Researcher: The target is the PTS system cellobiose-specific IIA component from Breznakia: MNEEIVEQAMTIILHAGNAKATVIEAMNAFVENNDVEMVKNKIDEAGKELGKAHEIQTSLLFDEMQGKDSKVGILMVHAQDHFMNAITIRDLANIMIQMAERKQ

The starting antibody Fv is: VH: QVQLVQSGAEVRKPGASVTVSCKTSGYTSDVGTDVWVRQAPGQGLEWMGVIFDLTGKAYFAQKFKGRVTLTRDTSTSTVFMELSSLRSDDTAIYYCARTVFIFNVGFLRPVVQFWGQGTLVTVSS VL: DIVMTQSPLSLPVTPGEAASISCRSSQSLLDFDGNVYLDWYLQKPGQSPQLLIYLETNRATGVPHRFSGSGSGTEFTLKISRVEAEDVGVYYCMQSLAMPTFGQGTKVEIK

Predicted starting complex, target first:
Amino acid sequence: MNEEIVEQAMTIILHAGNAKATVIEAMNAFVENNDVEMVKNKIDEAGKELGKAHEIQTSLLFDEMQGKDSKVGILMVHAQDHFMNAITIRDLANIMIQMAERKQ
Amino acid sequence: QVQLVQSGAEVRKPGASVTVSCKTSGYTSDVGTDVWVRQAPGQGLEWMGVIFDLTGKAYFAQKFKGRVTLTRDTSTSTVFMELSSLRSDDTAIYYCARTVFIFNVGFLRPVVQFWGQGTLVTVSS
Amino acid sequence: DIVMTQSPLSLPVTPGEAASISCRSSQSLLDFDGNVYLDWYLQKPGQSPQLLIYLETNRATGVPHRFSGSGSGTEFTLKISRVEAEDVGVYYCMQSLAMPTFGQGTKVEIK
Repeated sequence: MNEEIVEQAMTIILHAGNAKATVIEAMNAFVENNDVEMVKNKIDEAGKELGKAHEIQTSLLFDEMQGKDSKVGILMVHAQDHFMNAITIRDLANIMIQMAERKQ
Repeated sequence: QVQLVQSGAEVRKPGASVTVSCKTSGYTSDVGTDVWVRQAPGQGLEWMGVIFDLTGKAYFAQKFKGRVTLTRDTSTSTVFMELSSLRSDDTAIYYCARTVFIFNVGFLRPVVQFWGQGTLVTVSS
Repeated sequence: DIVMTQSPLSLPVTPGEAASISCRSSQSLLDFDGNVYLDWYLQKPGQSPQLLIYLETNRATGVPHRFSGSGSGTEFTLKISRVEAEDVGVYYCMQSLAMPTFGQGTKVEIK
């Protein structure tokens, strides 16, 4: 496996994992403290982490555009799974907070 | 919010080089891409290249490979575009622009949302 | 490179009327992720370009609803339902499926 591709996949997994963990921990705390502002801040923090993963993914697309033939291995597929899961978790948390704000 | 401020107009002779700077201010994620686009007088927009924050990689349209260099000074949030071996048809307004991750969705390619004011480079024969 | 062809290149309009700008790509801009990588920009006189529409149909933040995008994989349309004086300028389509390329531009001006 190309050493650069492995490094890129692991970097995506790292940033996606950090984003997911940030949101899940915030939502767990929210269940106990009902602090909407804290969750909004953590969602923003997760967005920055996802931005880092997205940059790596986008640079891979540009590599392909310039003729770099990279074989996609199972590790990169796994990295994409982490990325999409983290996005989904953040999006759901946003919806849940909006629902909580409307309870009055 | 995000503002891109470019260096001032430049005049050069054919065969010379020019450097245009682009400083980003305002709060955003520290990661993203800086895109360079030019526009010759009375002509349309022409995409030149892009530089990525995290990887530091730069990519160029085929027309500009070998003549354009993109570098980034992270301490000043400034990107530098150098165009070498200037010709009279390089006379144009050069724009820097910055992409955004509007939805942070999977394979979505970056969308160019913030633009600098443009820098006129005149190459006189 | 993917060639982007706009028509018309010049579009004189009367305020209050609808306007339509076409853009055609040399190959499909639909990717397997379901997105169509076609953006629209407006460059008002003396200004930098500004994003109007991204991914074929999505209005950028602050863009009035009178702007709408549509299309297929190779044929795209930007519509302005009721042209206002502030809408004058040059409209560009751009593809980002491959190394980005712009159309030639469509100059919209008041008649």

Where does it sit?

Modeller: Across a helical face. H: and L: mark the heavy and light chains, numbered sequentially; unprefixed residues are the target's. CDR-H2 covers Glu55, Ser59, Phe62 and Asp63, CDR-H3 lies by His54 and Gln57, and CDR-L3 reaches Met65. Every structure and effect here is computed by a prediction model, not measured.

Researcher: Round one mutates H:Asp53 to Leu and H:Leu54 to Phe. Both backbones hydrogen-bond to Glu55, and the leucine touches Lys52, Glu55 and Ile56.

Modeller: The pair ranks better and becomes the template, the design that further mutations build on. H:Phe54 lies against Lys52 and Glu55, keeping its backbone bond, while H:Leu53 only grazes Glu55. Removing an acid beside Glu55 probably relieves repulsion, though the ring may also contribute.

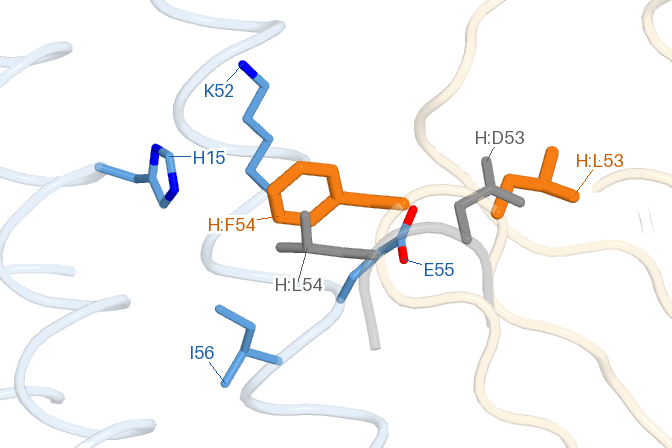
H:Asp53 to Leu and H:Leu54 to Phe near Lys52, Glu55 and Ile56, with old side chains gray, new ones orange and target residues blue. Each close-up shows one of several predicted models, with close polar atoms joined by dashes; the text follows the consensus of the predictions, so the two can differ.

Researcher: What about H:Phe54 to Pro, at that Lys52 and Glu55 contact, with L:Ala98 to Val, which brushes Met65?

Modeller: Predicted binding is much weaker, with no reliable placement on the target. Proline lacks a backbone NH to offer Glu55, a plausible cause.

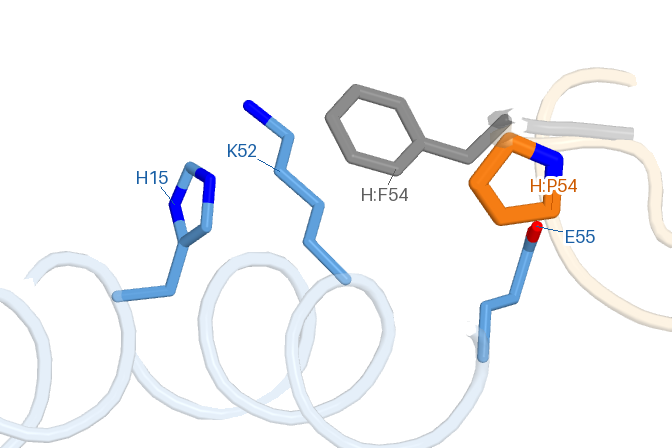
H:Phe54 to Pro near Lys52 and Glu55, with the variant laid onto the earlier pose.

Researcher: H:Leu108 rests on His54. Suppose we take H:Leu108 to Tyr and L:Ala98 to Pro, beside Met65?

Modeller: Predicted binding is essentially unchanged, so the template stays. The tyrosine adds a backbone bond to His54 and reaches Ile87, and the proline meets Leu61, Phe62 and Met65. Extra contacts need not bring a gain.

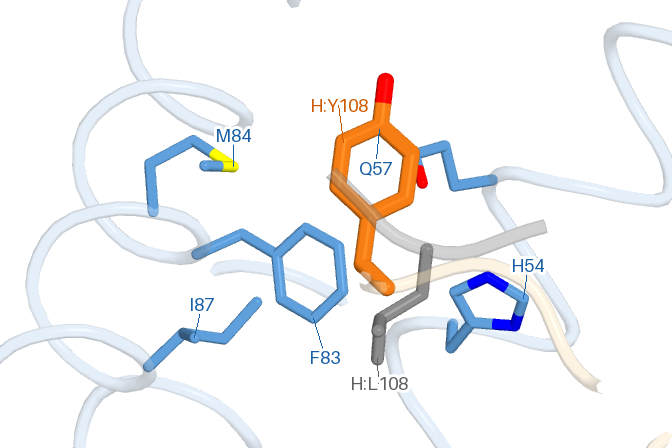
H:Leu108 to Tyr among His54, Met84 and Ile87.

Researcher: And H:Leu108 to Pro, at the same His54 contact, with H:Thr55 to Val, whose backbone bonds to Glu55?

Modeller: This scores above the template, and both mutations carry forward. H:Val55 keeps the bond and adds nonpolar contact with Glu55 and Ile56. H:Pro108 stays against His54 and gains a backbone bond to it. Better packing or a stiffer loop could be responsible.

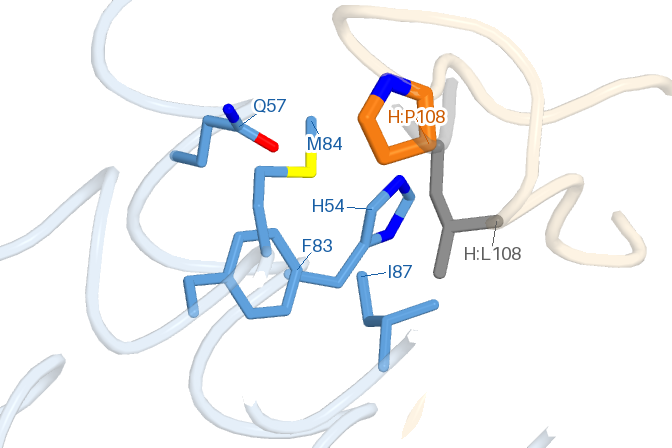
H:Leu108 to Pro beside His54, Gln57 and Phe83.

Researcher: Next, H:Phe52 to Leu and L:Leu30 to Val. The phenylalanine spans Glu55, Thr58, Ser59 and Phe62; the light-chain residue makes no lasting contact.

Modeller: Predicted binding is improved, giving a new template. H:Leu52 touches just Thr58 and Ser59, and H:Lys57 loses its salt bridge to Glu4. Leucine may fit the helix more comfortably, but the contacts don't explain the gain, and L:Val30, still clear of the target, could act indirectly.

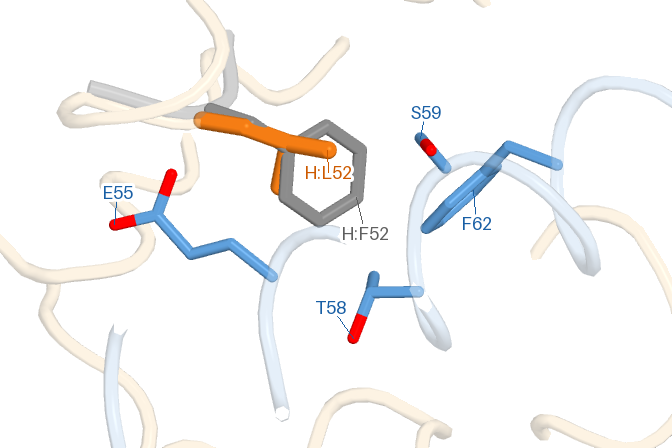
H:Phe52 to Leu facing Glu55, Thr58, Ser59 and Phe62.

Researcher: Consider H:Leu53 to His, H:Tyr59 to Ala, H:Gly106 to Gln and L:Ala98 to Tyr. The leucine's backbone bonds to Glu55. The tyrosine covers Phe62 and hydrogen-bonds to Asp63 and the Ser59 backbone. The glycine skims Gln57 and Met84, the alanine Met65.

Modeller: It ranks far worse, and no dependable pose emerges. Losing the tyrosine's ring and hydroxyl is a likely contributor, though four simultaneous mutations blur the cause.

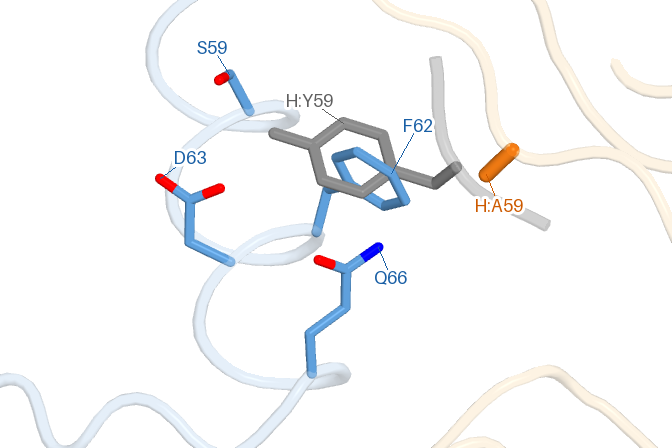
H:Tyr59 to Ala near Ser59, Phe62 and Asp63.

Researcher: How about H:Leu52 to Thr, over Thr58 and Ser59, with L:Ser96 to Thr, at the edge of Met65?

Modeller: It scores below the template. H:Thr52 touches Glu55 instead, while the light-chain contact stays marginal. Threonine is probably too short to fill leucine's space.

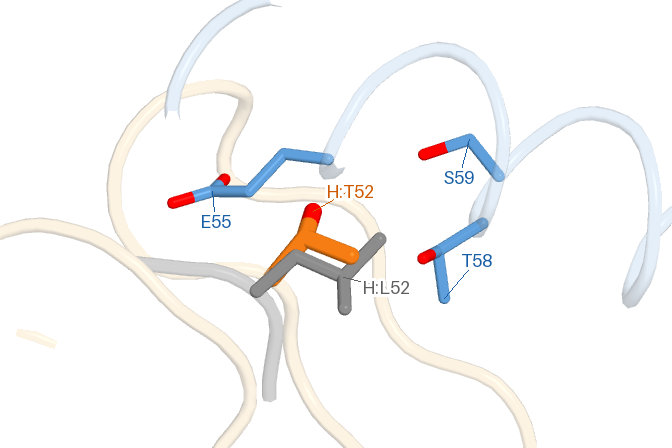
H:Leu52 to Thr beside Glu55, Thr58 and Ser59.

Researcher: In CDR-H3, H:Arg109 leans on Leu61 and H:Pro110 on Phe62. What of H:Arg109 to Tyr with H:Pro110 to Tyr?

Modeller: Predicted binding is reduced. H:Tyr109 finds no stable partner, H:Tyr110 meets His54, and L:Met99 loses Met65. The loop seems to resettle, gaining contacts elsewhere that don't repay those lost.

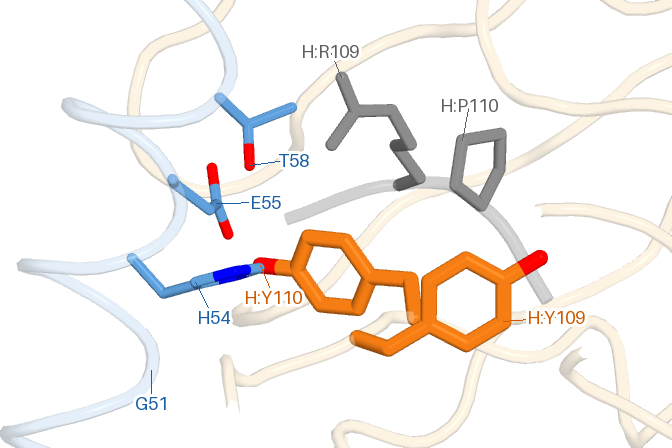
H:Arg109 to Tyr and H:Pro110 to Tyr near His54 and Thr58, with the old binder laid onto the new pose.

Researcher: Take H:Tyr59 to Ile, at Ser59, Phe62 and Asp63, plus H:Phe103 to Tyr, which sits against Ile87.

Modeller: That ranks worse. H:Ile59 touches Phe62 and Gln66 but cannot make the hydroxyl's bonds. H:Tyr103 leaves Ile87 and only skirts Arg90 and Asp91. Either loss could matter.

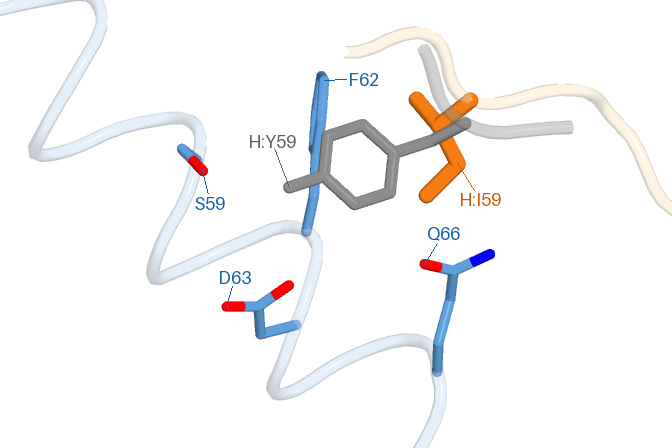
H:Tyr59 to Ile facing Ser59, Phe62, Asp63 and Gln66.

Researcher: What if we take H:Leu52 to Phe, back again over Thr58 and Ser59, and H:Phe54 to His, by Lys52 and Glu55?

Modeller: It scores far below the template. H:Phe52 recovers its original contacts and H:His54 keeps the same partners, so contacts alone don't explain it. The reversal may undo round five's gain, and a polar ring may cover the aliphatic stems of Lys52 and Glu55 less well.

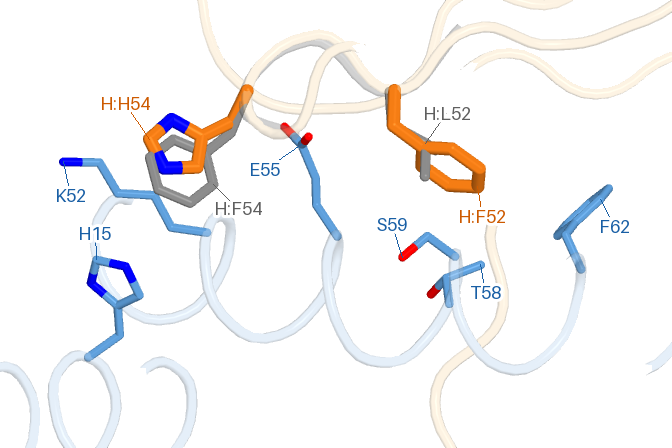
H:Leu52 to Phe and H:Phe54 to His along Lys52, Glu55, Ser59 and Phe62.

Researcher: And H:Phe54 to Arg, at that same spot, with H:Arg109 to Tyr, next to Leu61?

Modeller: Predicted binding is greatly reduced, and the pose is uncertain. Arginine might pair with Glu55, but it would also put positive charge beside Lys52. The tyrosine, already part of a setback, may share responsibility.

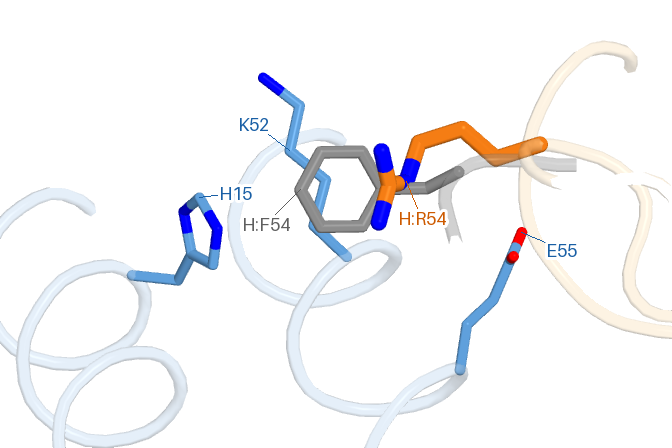
H:Phe54 to Arg near Lys52 and Glu55.

Researcher: Then H:Leu52 to Val and H:Pro108 to Arg? The leucine contacts Thr58 and Ser59, the proline Gln57 and Thr58.

Modeller: This ranks much worse. Valine, like threonine, touches only Glu55, and H:Val55 loses its backbone bond there. The arginine hardly reaches His54 and Leu61. A short, branched residue at H:52 may unsettle CDR-H2, while CDR-H3 gives up a compact contact.

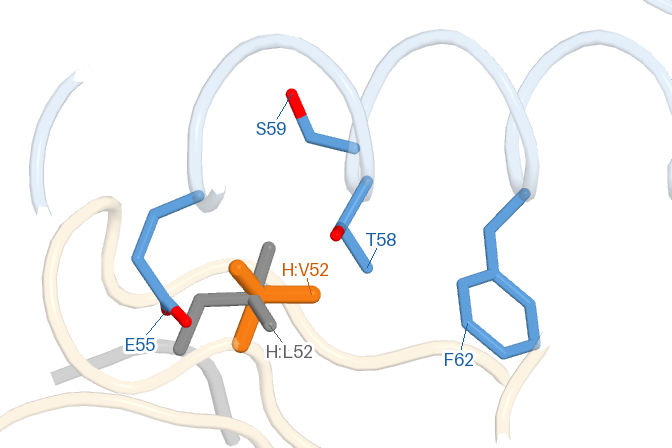
H:Leu52 to Val by Glu55, Thr58 and Ser59.

Researcher: Another round combines H:Val31 to Ile, H:Leu52 to Pro, H:Asn104 to Leu and H:Gly106 to Ser. The valine meets Gly51 and Lys52, and the leucine Thr58 and Ser59. The asparagine is free, and the glycine grazes Gln57 and Met84.

Modeller: Predicted binding is far weaker. H:Ile31 shifts to Lys48, H:Pro52 touches only Glu55, H:Leu104 remains free and H:Ser106 meets Met84. Losing Thr58 and Ser59 echoes the other short replacements at H:52, though nothing isolates it.

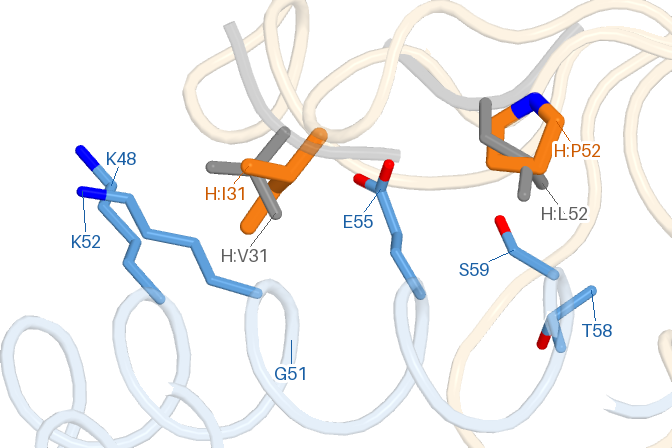
H:Val31 to Ile and H:Leu52 to Pro near Lys48, Lys52, Glu55 and Thr58.

Researcher: In CDR-H1, what about H:Asp30 to Leu and H:Gly32 to Ala? Only the glycine engages the target, through a backbone bond to Glu55.

Modeller: The pair scores well below the template. H:Leu30 gains nothing, the bond at H:32 disappears, and H:Phe54 loses its packing against Glu55. Glycine may permit a backbone shape or close approach that alanine cannot.

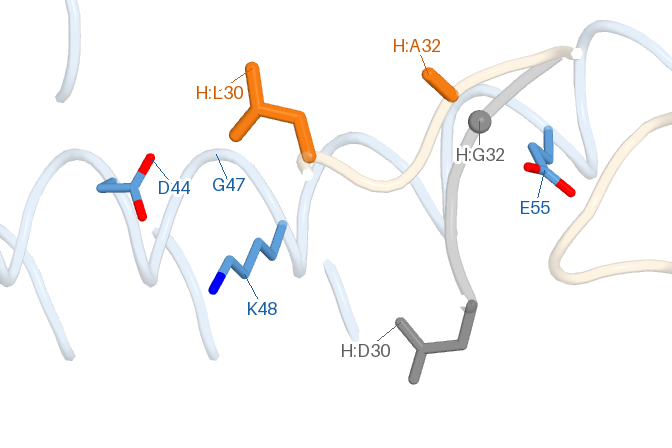
H:Asp30 to Leu and H:Gly32 to Ala near Lys48 and Glu55.

Researcher: Suppose H:Tyr59 to Ile, at Ser59, Phe62 and Asp63, comes with L:Ala98 to Phe, bordering Met65?

Modeller: Predicted binding is weaker. The phenylalanine scarcely touches Met65, and isoleucine again meets Phe62 and Gln66 without hydrogen bonds. Two declines with different partners point toward losing the tyrosine.

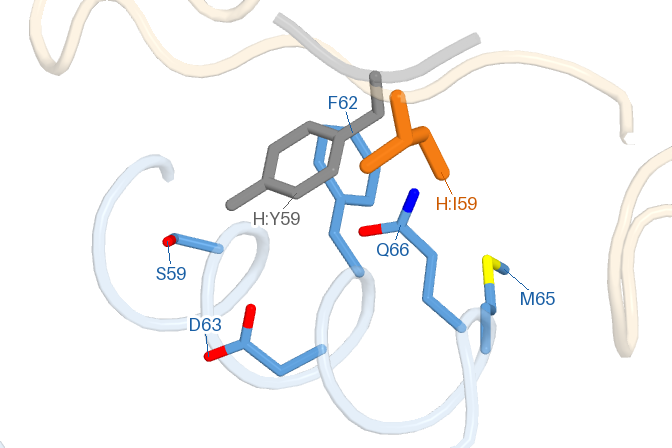
H:Tyr59 to Ile among Phe62, Asp63 and Gln66.

Researcher: Now H:Thr33 to Leu, H:Phe101 to Ser, H:Phe103 to Thr and H:Pro110 to Trp. In order, the old residues brush Glu55; cover Leu50, His54 and Phe83; touch Ile87; and touch Phe62.

Modeller: This ranks better and becomes the template. H:Ser101 hydrogen-bonds to His54. H:Thr103 keeps Ile87 and bonds to Arg90 and Asp91. H:Trp110 lies along His54, Glu55 and Thr58, bonding to His54 and Thr58, while H:Leu33 makes only light contact. Small hydroxyl residues plausibly satisfy these polar groups and leave room for the indole, but credit belongs to the set.

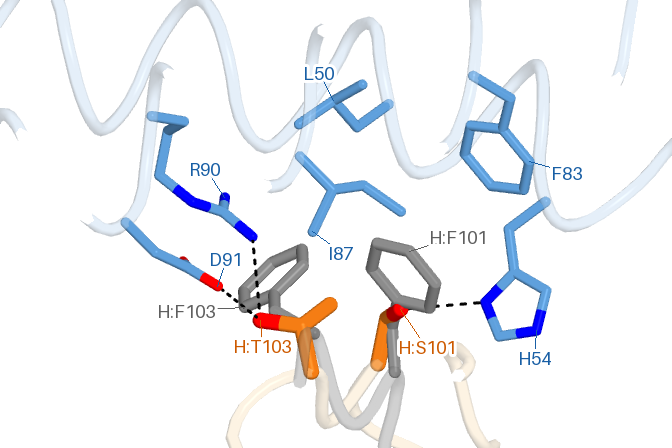
H:Phe101 to Ser and H:Phe103 to Thr near His54, Ile87, Arg90 and Asp91.

Researcher: What about H:Leu53 to Phe, H:Phe54 to Leu, H:Val55 to Asp and H:Tyr59 to Gly? The first three backbones bond to Glu55, with side chains reaching Lys52 and Ile56. The tyrosine holds Ser59, Phe62 and Asp63.

Modeller: Predicted binding is sharply reduced. All three backbone bonds vanish, and H:Phe53 and H:Gly59 lose touch with the target. H:Leu54 still meets Glu55, and H:Asp55 bonds to Ser59. An acid near Glu55 and the missing tyrosine probably both hurt.

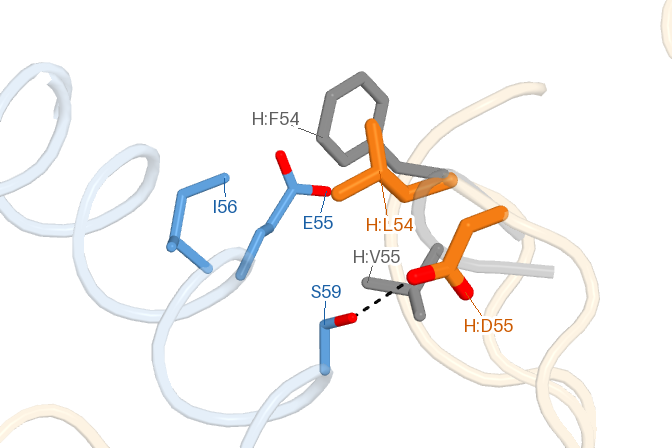
H:Phe54 to Leu and H:Val55 to Asp by Glu55, Ile56 and Ser59, with the old binder laid onto the new pose.

Researcher: And H:Leu33 to Phe, H:Tyr59 to Met, H:Arg109 to Lys and L:Ala98 to Asn? Besides the tyrosine's grip, these have only glancing contacts: the leucine with Glu55, Thr58 and Phe62, the arginine with His54, the alanine with Met65.

Modeller: It scores far below the template. H:Met59 touches Phe62, Met65 and Gln66 but makes no hydrogen bonds. H:Phe33 disengages, H:Lys109 stays marginal and L:Asn98 meets Met65. Nonpolar contact apparently cannot replace the hydroxyl, although the other mutations may contribute.

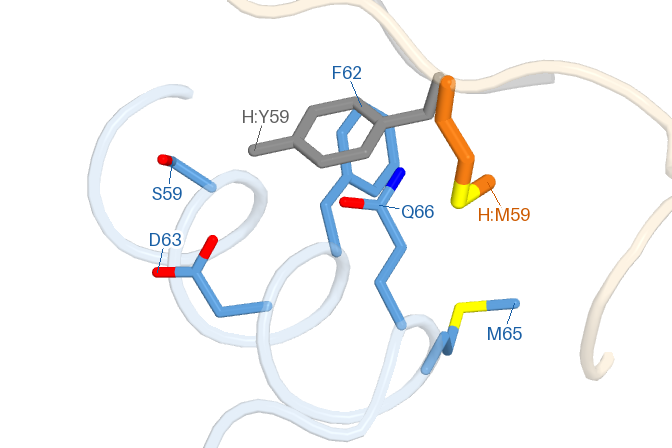
H:Tyr59 to Met near Phe62, Asp63, Met65 and Gln66.

Researcher: Which design is best overall?

Modeller: The round sixteen template, which also carries the mutations from rounds one, four and five. It ranks far better than the start, with a confidently predicted interface: VH: QVQLVQSGAEVRKPGASVTVSCKTSGYTSDVGLDVWVRQAPGQGLEWMGVILLFVGKAYFAQKFKGRVTLTRDTSTSTVFMELSSLRSDDTAIYYCARTVSITNVGFPRWVVQFWGQGTLVTVSS VL: DIVMTQSPLSLPVTPGEAASISCRSSQSLVDFDGNVYLDWYLQKPGQSPQLLIYLETNRATGVPHRFSGSGSGTEFTLKISRVEAEDVGVYYCMQSLAMPTFGQGTKVEIK

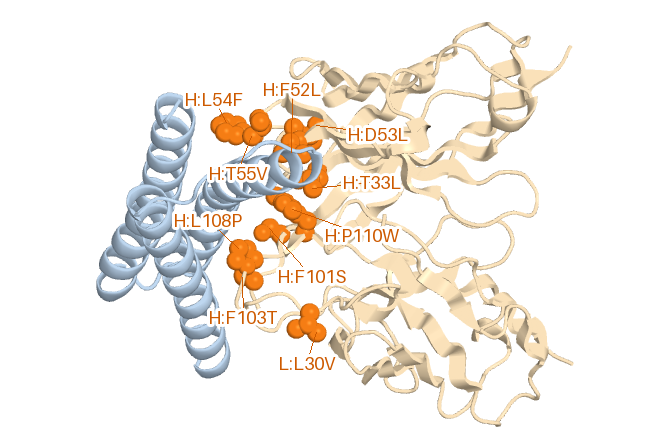
The final complex, with the target pale blue, the binder pale orange and side chains that differ from the start as orange spheres.

Researcher: So what does this target want?

Modeller: The predictions favor surrounding Glu55 with backbone hydrogen bonds from H:Gly32 and H:53 to H:55, with nonpolar leucine, phenylalanine and valine at those CDR-H2 positions. They favor leucine at H:52 against Thr58 and Ser59, and tyrosine at H:59, whose ring covers Phe62 while its hydroxyl reaches Ser59 and Asp63. In CDR-H3 they favor, as a group, small hydroxyl residues at H:101 and H:103 for His54, Arg90 and Asp91, proline at H:108 against His54, Phe83, Met84 and Ile87, and tryptophan at H:110 along His54 and Thr58.

Most mutations came in combination, so the cautions are inferences: avoid acids near Glu55, short residues at H:52, polar residues or proline at H:54, enlarging H:Gly32 and replacing H:Tyr59.